# Designing a minibinder against a ubiquinone biosynthesis protein

The target is a ubiquinone biosynthesis protein from Pelagomonadales, and the sequence used may cover just one domain.

Target sequence: MRTTLCAAFASIAAALRTTHRRALLLSPASLYPLAVRAEPLPSGRKELYALVADARRQLDPVPGLLEARKWDSVRAILITPPLSDCWGKNARPLLRDFAAALGDSGGDELAALEAREDAMSHLRYLDMAVYNNVFSPAGGDAAVSASKDLVRQYVELPAQELAASTKALDILVDLGKVK

The starting binder has 68 residues and two helices: MERRERIRAMRMRRRKRMMKMFFEEVMERLKEVSPDEIEEIIEDIEARLDYLLEWFLDDLEDELEELR

Modelled complex:
């Protein structure tokens, strides 16, 4: 095992020298900037709250998509604003601005910042888990269904991260309802 | 103060977890290496590495902006 791991990392280093241009074109990071058709964020608390509520609602179809193993459909939702603004690279600072607006209006800015970190963590874990399912040797609907333990891992992990993401966004929505 | 310390801990856990998810997936992918698949596997690992690096850099840039 250790010898195999060392050989694998040596192969990765060599591959970086020979195929780096292709990886850059297909990188998930290069897709995120192209998905940004984002307008500037509004400055008012009510308008920011509406975007946070919209981001939360974007998660509504995701449980069914995970059950159906539609990994690419889940990722398409995750990279769509305003939800992508909660966790994405070069995203608008939606949750930071919302927390600041709460603080300026007597709300609990620090609780919102904590919930923001929670949402960012679990949305990133969800995206990475779904990304891994697309490219895993056990990925794909037919391959994953061949192993009971792997199906549990690939289905249950994203569901757990979705639940945690949803809980964090629900906290942010609830904080926005307090006057 | 307690909330700021919790936020710092959440960021460290996130960074560690993302690295763990990457290494576990790469190791699983390498169990299926064959001569005919070497180029495809290398490209897949490079894409996964680029994914991880972009997240790591974004996370650090966000933290550094808070220090301004």
């Amino acid at each position: 095992m250790r010898t195999t791991l060392c050989a694998a990392f040596a192969s990765i280093a060599a591959a970086l020298r020979t195929t780096h241009r292709r990886a850059l074109l297909l990188s998930p990071a290069s897709l995120y900037p192209l998905a940004v058709r984002a307008e500037p964020l509004p400055s008012g608390r009510k308008e920011l709250y509406a975007l946070v509520a919209d981001a939360r609602r974007q998660l509504d179809p995701v449980p069914g998509l995970l059950e159906a193993r539609k990994w690419d459909s889940v990722r398409a939702i995750l990279i769509t604003p305003p939800l992508s603004d909660c966790w994405g690279k070069n995203a608008r600072p939606l949750l930071r601005d919302f927390a600041a607006a709460l603080g300026d209006s007597g709300g609990d800015e620090l609780a919102a910042l904590e919930a923001r970190e929670d949402a960012m963590s679990h949305l990133r874990y969800l995206d990475m888990a779904v990304y891994n399912n697309v490219f895993s040797p056990a990925g794909g609907d037919a391959a994953v269904s061949a192993s009971k333990d792997l199906v549990r891992q690939y289905v249950e992990l994203p569901a757990q991260e979705l639940a945690a993401s949803t809980k964090a966004l629900d906290i942010l929505v609830d904080l926005g309802k307090v006057k | 103060m307690e909330r700021r310390e919790r936020i710092r801990a959440m960021r460290m856990r996130r960074r560690k977890r993302m690295m763990k998810m990457f290494f576990e997936e790469v190791m699983e992918r390498l169990k299926e290496v064959s001569p005919d698949e070497i180029e495809e596997i290398i490209e897949d690992i490079e894409a996964r590495l680029d994914y991880l690096l972009e997240w790591f850099l974004d996370d650090l840039e966000d933290e550094l902006e808070e220090l301004r």

The site is largely helical. It centers on the target's stretch from L110 to F135, which mixes charged and nonpolar side chains, and includes loops at W87–N90 and S136–P137, plus helical residues such as L16, H20 and R96.

All structures and outcomes here come from computation, not from a binding experiment. Each step makes its replacements in the best design so far and is compared with it.

## Step 1: D59N

D59N brings a large predicted loss and is dropped. The binder's D59, in helix 2, forms a salt bridge with the target's R124, whereas the asparagine variant cannot be placed reliably on the target. Asparagine is similar in size but neutral, so the negative charge is probably what matters.

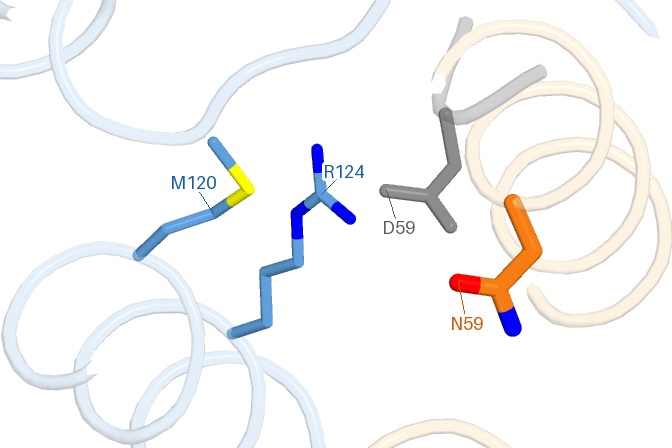
D59N beside the target's M120 and R124, with the old side chain gray, the new one orange and target residues blue. Here and below, any dashes link polar atoms that lie close in one sampled model; only those that persist from model to model count as bonds in the text.

## Step 2: D50P/D58E

D50P/D58E leaves the prediction about level and is not kept. In helix 2, D50 only grazes the target's A23, and proline makes no lasting contact. The longer E58 still rests against the target's K89 and adds a hydrogen bond to the N90 backbone. Proline usually strains a helix, so a cost and a benefit could be cancelling.

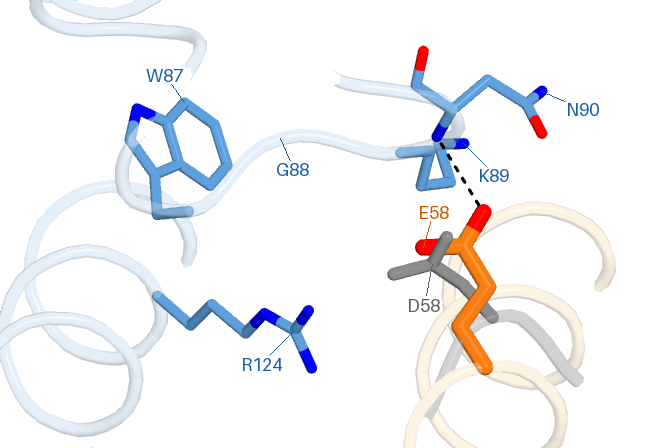
D58E with the target's W87–N90 loop and R124.

## Step 3: E28R

E28R comes out ahead in the prediction and becomes the best design so far. The glutamate in helix 1 has no stable contact, while arginine lies against the target's S136 and hydrogen-bonds to it. Its reach plausibly gives the binder a hold on this loop. The binder also shifts, its D44 gaining a hydrogen bond to the target's Y131 and its Y51 losing one to D127, so the benefit may not be wholly local.

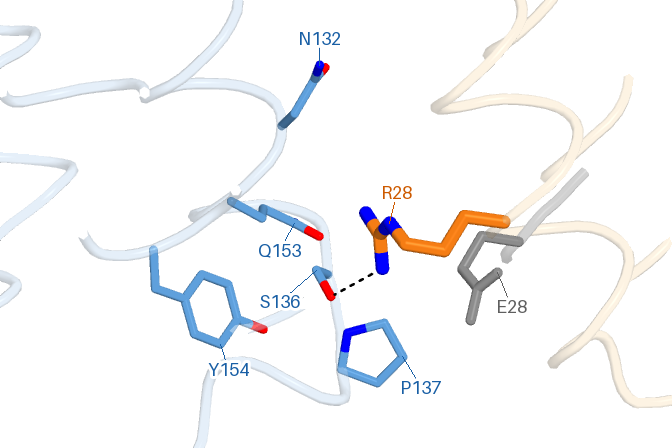
E28R with the target's N132, S136, P137, Q153 and Y154.

## Step 4: M18R/R48L

With M18R/R48L, the design falls far behind in the prediction and is discarded. M18 in helix 1 sits against the target's R124, Y125 and M128, while R48 in helix 2 lies on Y131 and hydrogen-bonds to N132. The variant has no dependable pose. Putting a positive charge beside R124 could hurt, as could removing the hydrogen bond, but neither replacement is tested alone.

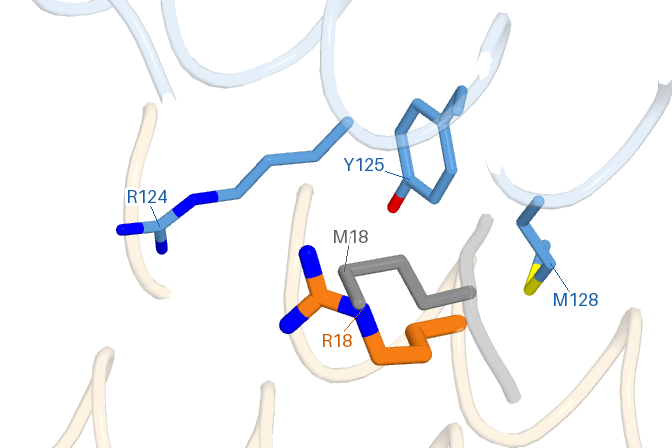
M18R with the target's R124, Y125 and M128.

## Step 5: R13E/E66D

R13E/E66D gives a predicted gain, and both replacements are carried forward. Position 13 in helix 1 only brushes the target's Y125 before and after. Near the end of helix 2, E66 has no consistent partner at this stage, whereas D66 forms a salt bridge with the target's R96. The binder's I42 and I45 also settle against the target's L16. The salt bridge is an appealing explanation, but the charge reversal at position 13 may contribute too.

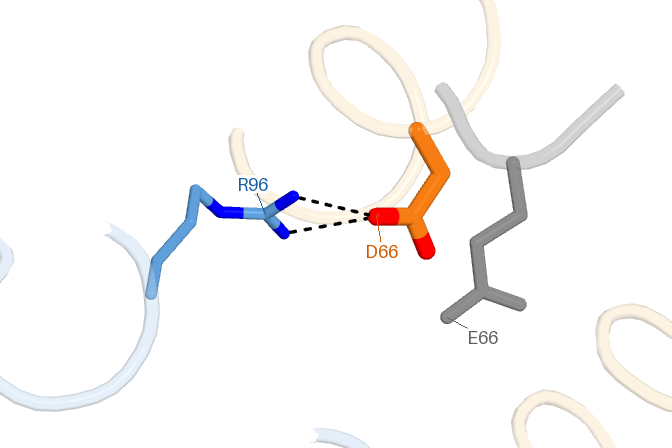
E66D with the target's R96.

## Step 6: M19F

M19F is a predicted loss and is set aside. Neither side chain at this helix 1 position holds a target contact, so direct contacts do not explain the result. The ring may disturb the binder's own packing, since its Y51 leaves the target's K89 and its I42 leaves L16.

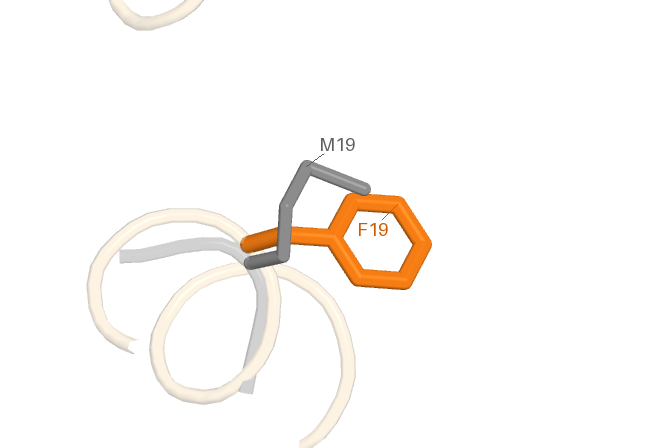
M19F, with the old binder overlaid on the new pose and no target residue near enough to draw.

## Step 7: E46T/D59G

A large predicted loss follows E46T/D59G, which is not retained. In helix 2, E46 lies against the target's L16 and H20 and hydrogen-bonds to the R17 backbone; threonine only skims that area. Glycine at 59 gives up the salt bridge to the target's R124, and the binder shifts. Given step 1, the missing aspartate is a likely cause, although this pair cannot establish it.

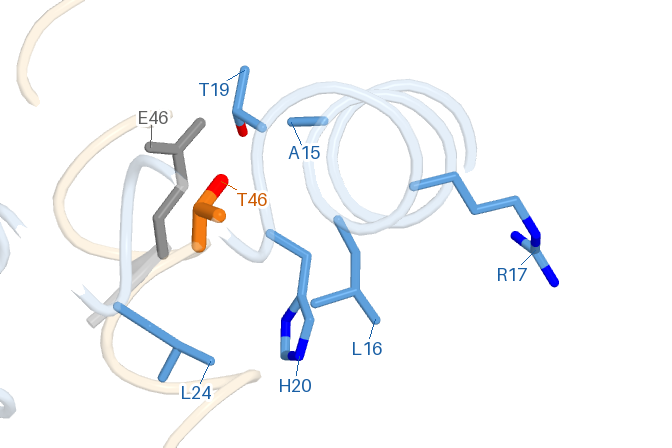
E46T with the target's A15, L16, R17, T19, H20 and L24.

## Step 8: R29T/D62T

R29T/D62T comes out behind in the prediction and is dropped. R29 in helix 1 rests on the target's F135, a contact threonine does not keep. D62 in helix 2 forms salt bridges with the target's R96 and R116, while T62 only grazes R116 and M120. The pose moves, and either lost interaction could be responsible.

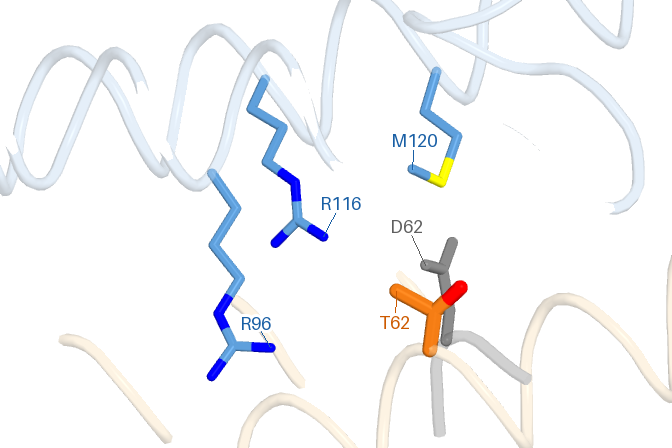
D62T with the target's R96, R116 and M120.

## Step 9: E46N

The prediction is essentially unchanged by E46N, so the best design so far stands. Asparagine keeps none of the glutamate's contacts with the target's L16, R17 and H20. Those contacts therefore seem dispensable, which points further toward D59G as the trouble in step 7.

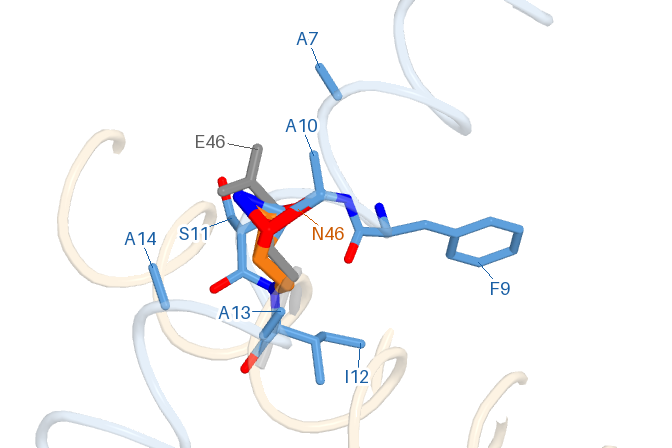
E46N with the target's A7 and F9–A14, the old binder overlaid on the new pose.

## Step 10: I45T/R48F

I45T/R48F produces a predicted loss and is left out. Both positions lie in helix 2. I45 touches the target's L16, whereas threonine meets I12. Phenylalanine at 48 keeps arginine's contact with the target's Y131 and adds M128, but cannot supply the hydrogen bond to N132. As in step 4, a nonpolar residue at 48 may cost a useful polar link, though again another replacement accompanies it.

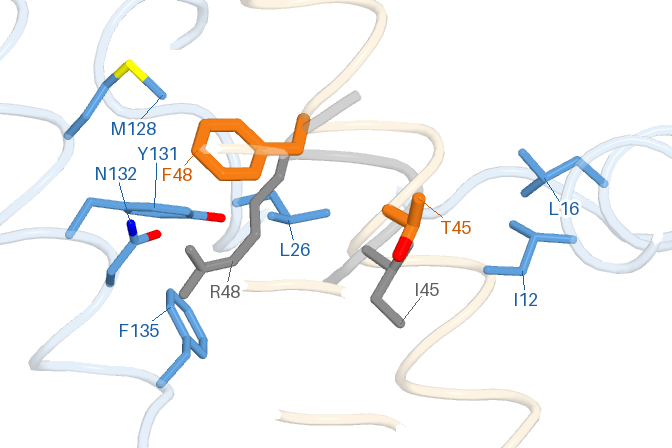
I45T/R48F with the target's I12, L16, L26, M128, Y131, N132 and F135.

## Step 11: R11K/R28H

The prediction puts R11K/R28H far behind, and it is discarded. In helix 1, lysine at 11 still touches the target's E117 but loses arginine's salt bridge to it. R28 lies on the target's S136 and P137, while the shorter histidine only brushes S136 and Y154. The binder's D66 also loses its salt bridge to the target's R96. Arginine's reach and broad charged tip may matter at either position.

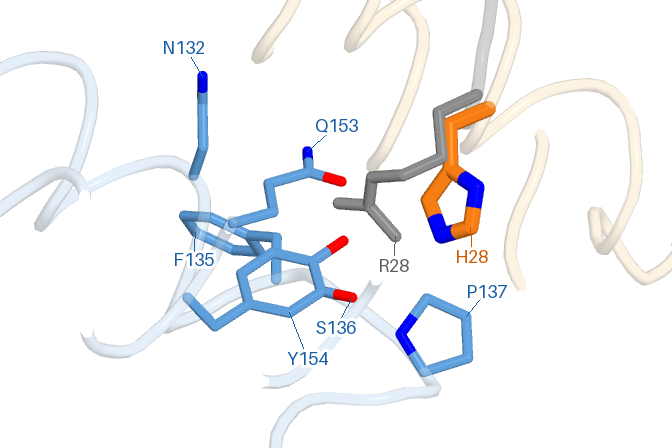
R28H with the target's N132, F135, S136, P137, Q153 and Y154.

## Step 12: R29S

R29S comes out behind in the prediction and is not adopted. Like threonine in step 8, serine fails to hold the target's F135, and the binder's D44 again loses its hydrogen bond to the target's Y131. This single replacement suggests that position 29 benefits from a side chain long enough to lie against the aromatic ring.

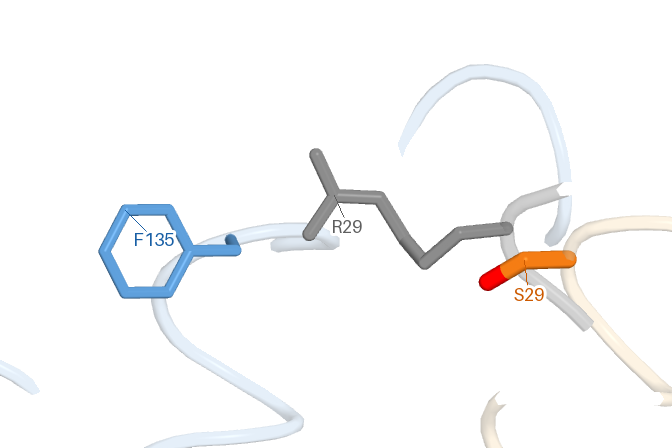
R29S with the target's F135.

## Step 13: R14N

R14N causes a large predicted loss and is dropped. In helix 1, R14 forms a salt bridge with the target's E117, hydrogen-bonds to the E117 backbone and to S121, and lies along M120 and Y125. Asparagine still hydrogen-bonds to S121 and Y125, but loses E117 and M120 as the binder shifts. Hydrogen bonding alone apparently cannot replace arginine's charge and length.

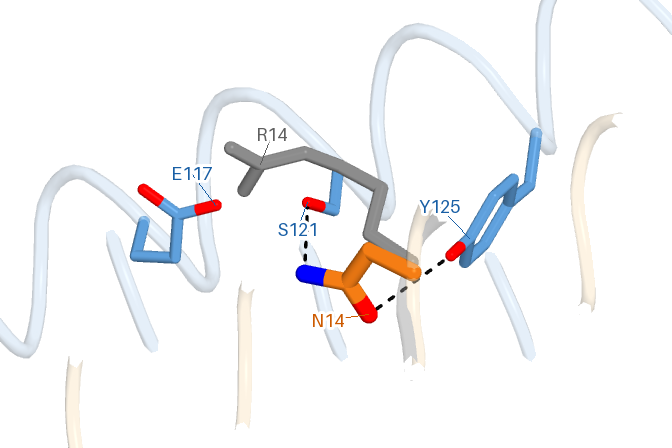
R14N with the target's E117, S121 and Y125, the old binder overlaid on the new pose.

## Step 14: E54Y

E54Y is a predicted loss, so the glutamate stays. In helix 2, E54 lies against the target's K89. Tyrosine keeps that contact and adds the target's L24, but the pose moves. The added packing may not make up for removing a negative charge beside the lysine.

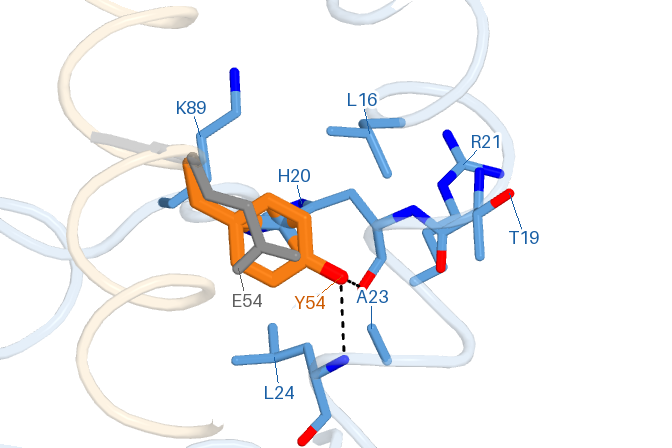
E54Y with the target's L16, T19, H20, R21, A23, L24 and K89, the old binder overlaid on the new pose.

## Step 15: M10Y

M10Y lands behind in the prediction and is not carried forward. Both side chains at this helix 1 position rest on the target's E117 and D118, so the local contacts offer no clear reason. Flexible methionine may simply fit better than a rigid ring. The binder's I42, I45 and E46 also leave the target's L16.

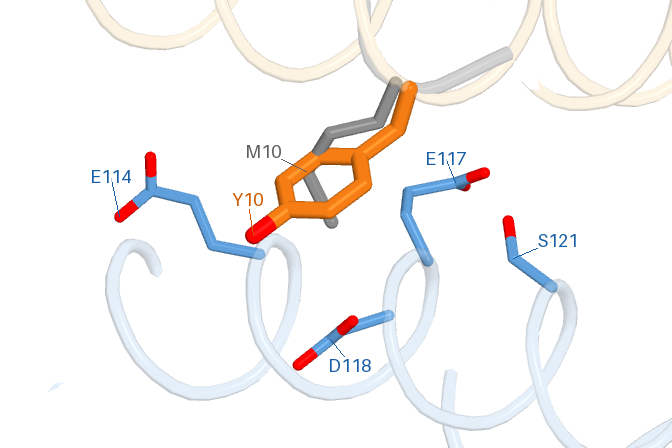
M10Y with the target's E114, E117, D118 and S121, the old binder overlaid on the new pose.

## Step 16: E43S

E43S makes no appreciable predicted difference and is not kept. Neither residue at this helix 2 position has a lasting target contact. The binder's I42 and I45 leave the target's L16 here too, so losing that packing is a weak explanation for earlier losses.

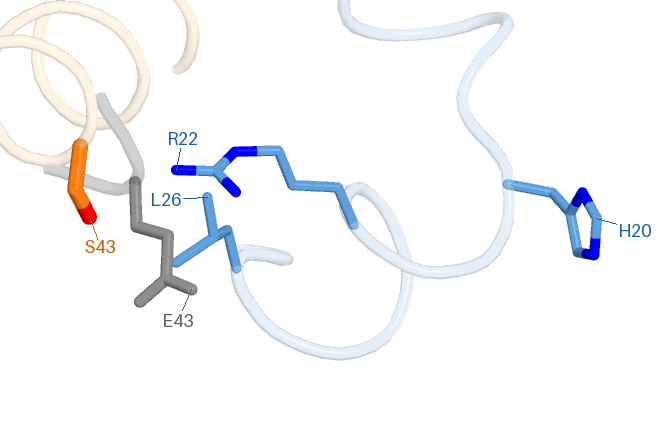
E43S with the target's H20, R22 and L26.

## The resulting design

The best design overall comes from step 5 and carries R13E/E28R/E66D. It shows a large predicted gain over the start, with a confidently modelled interface.

Final sequence: MERRERIRAMRMERRKRMMKMFFEEVMRRLKEVSPDEIEEIIEDIEARLDYLLEWFLDDLEDELEDLR

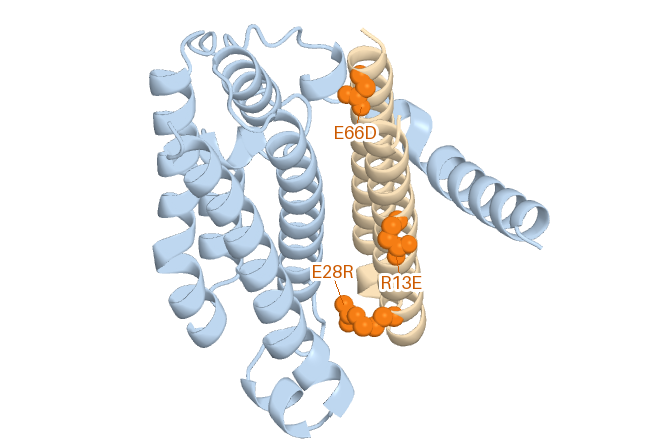
The final complex, with the target pale blue, the binder pale orange and side chains that differ from the start as orange spheres.

## What the predictions favor

The clearest preferences are for complementary charges at the center of the site: arginine at binder position 14, reaching the target's E117, and aspartate at 59, facing its R124. Long side chains also suit the target's F135–P137 region, where arginine is favored at both binder positions 28 and 29. Single replacements support all of these choices, as well as keeping the binder's M10, M19 and E54.

Paired replacements give weaker support for the binder's R11 against the target's E117, M18 against Y125 and M128, R48 against Y131 and N132, and the acidic D62 and D66 facing the R96/R116 patch. Binder positions 43 and 46 look more tolerant, accepting serine and asparagine respectively.

The predictions argue against neutralizing the central salt bridges, shortening the binder's contacting arginines, or introducing aromatic rings at its positions 10, 19 and 54.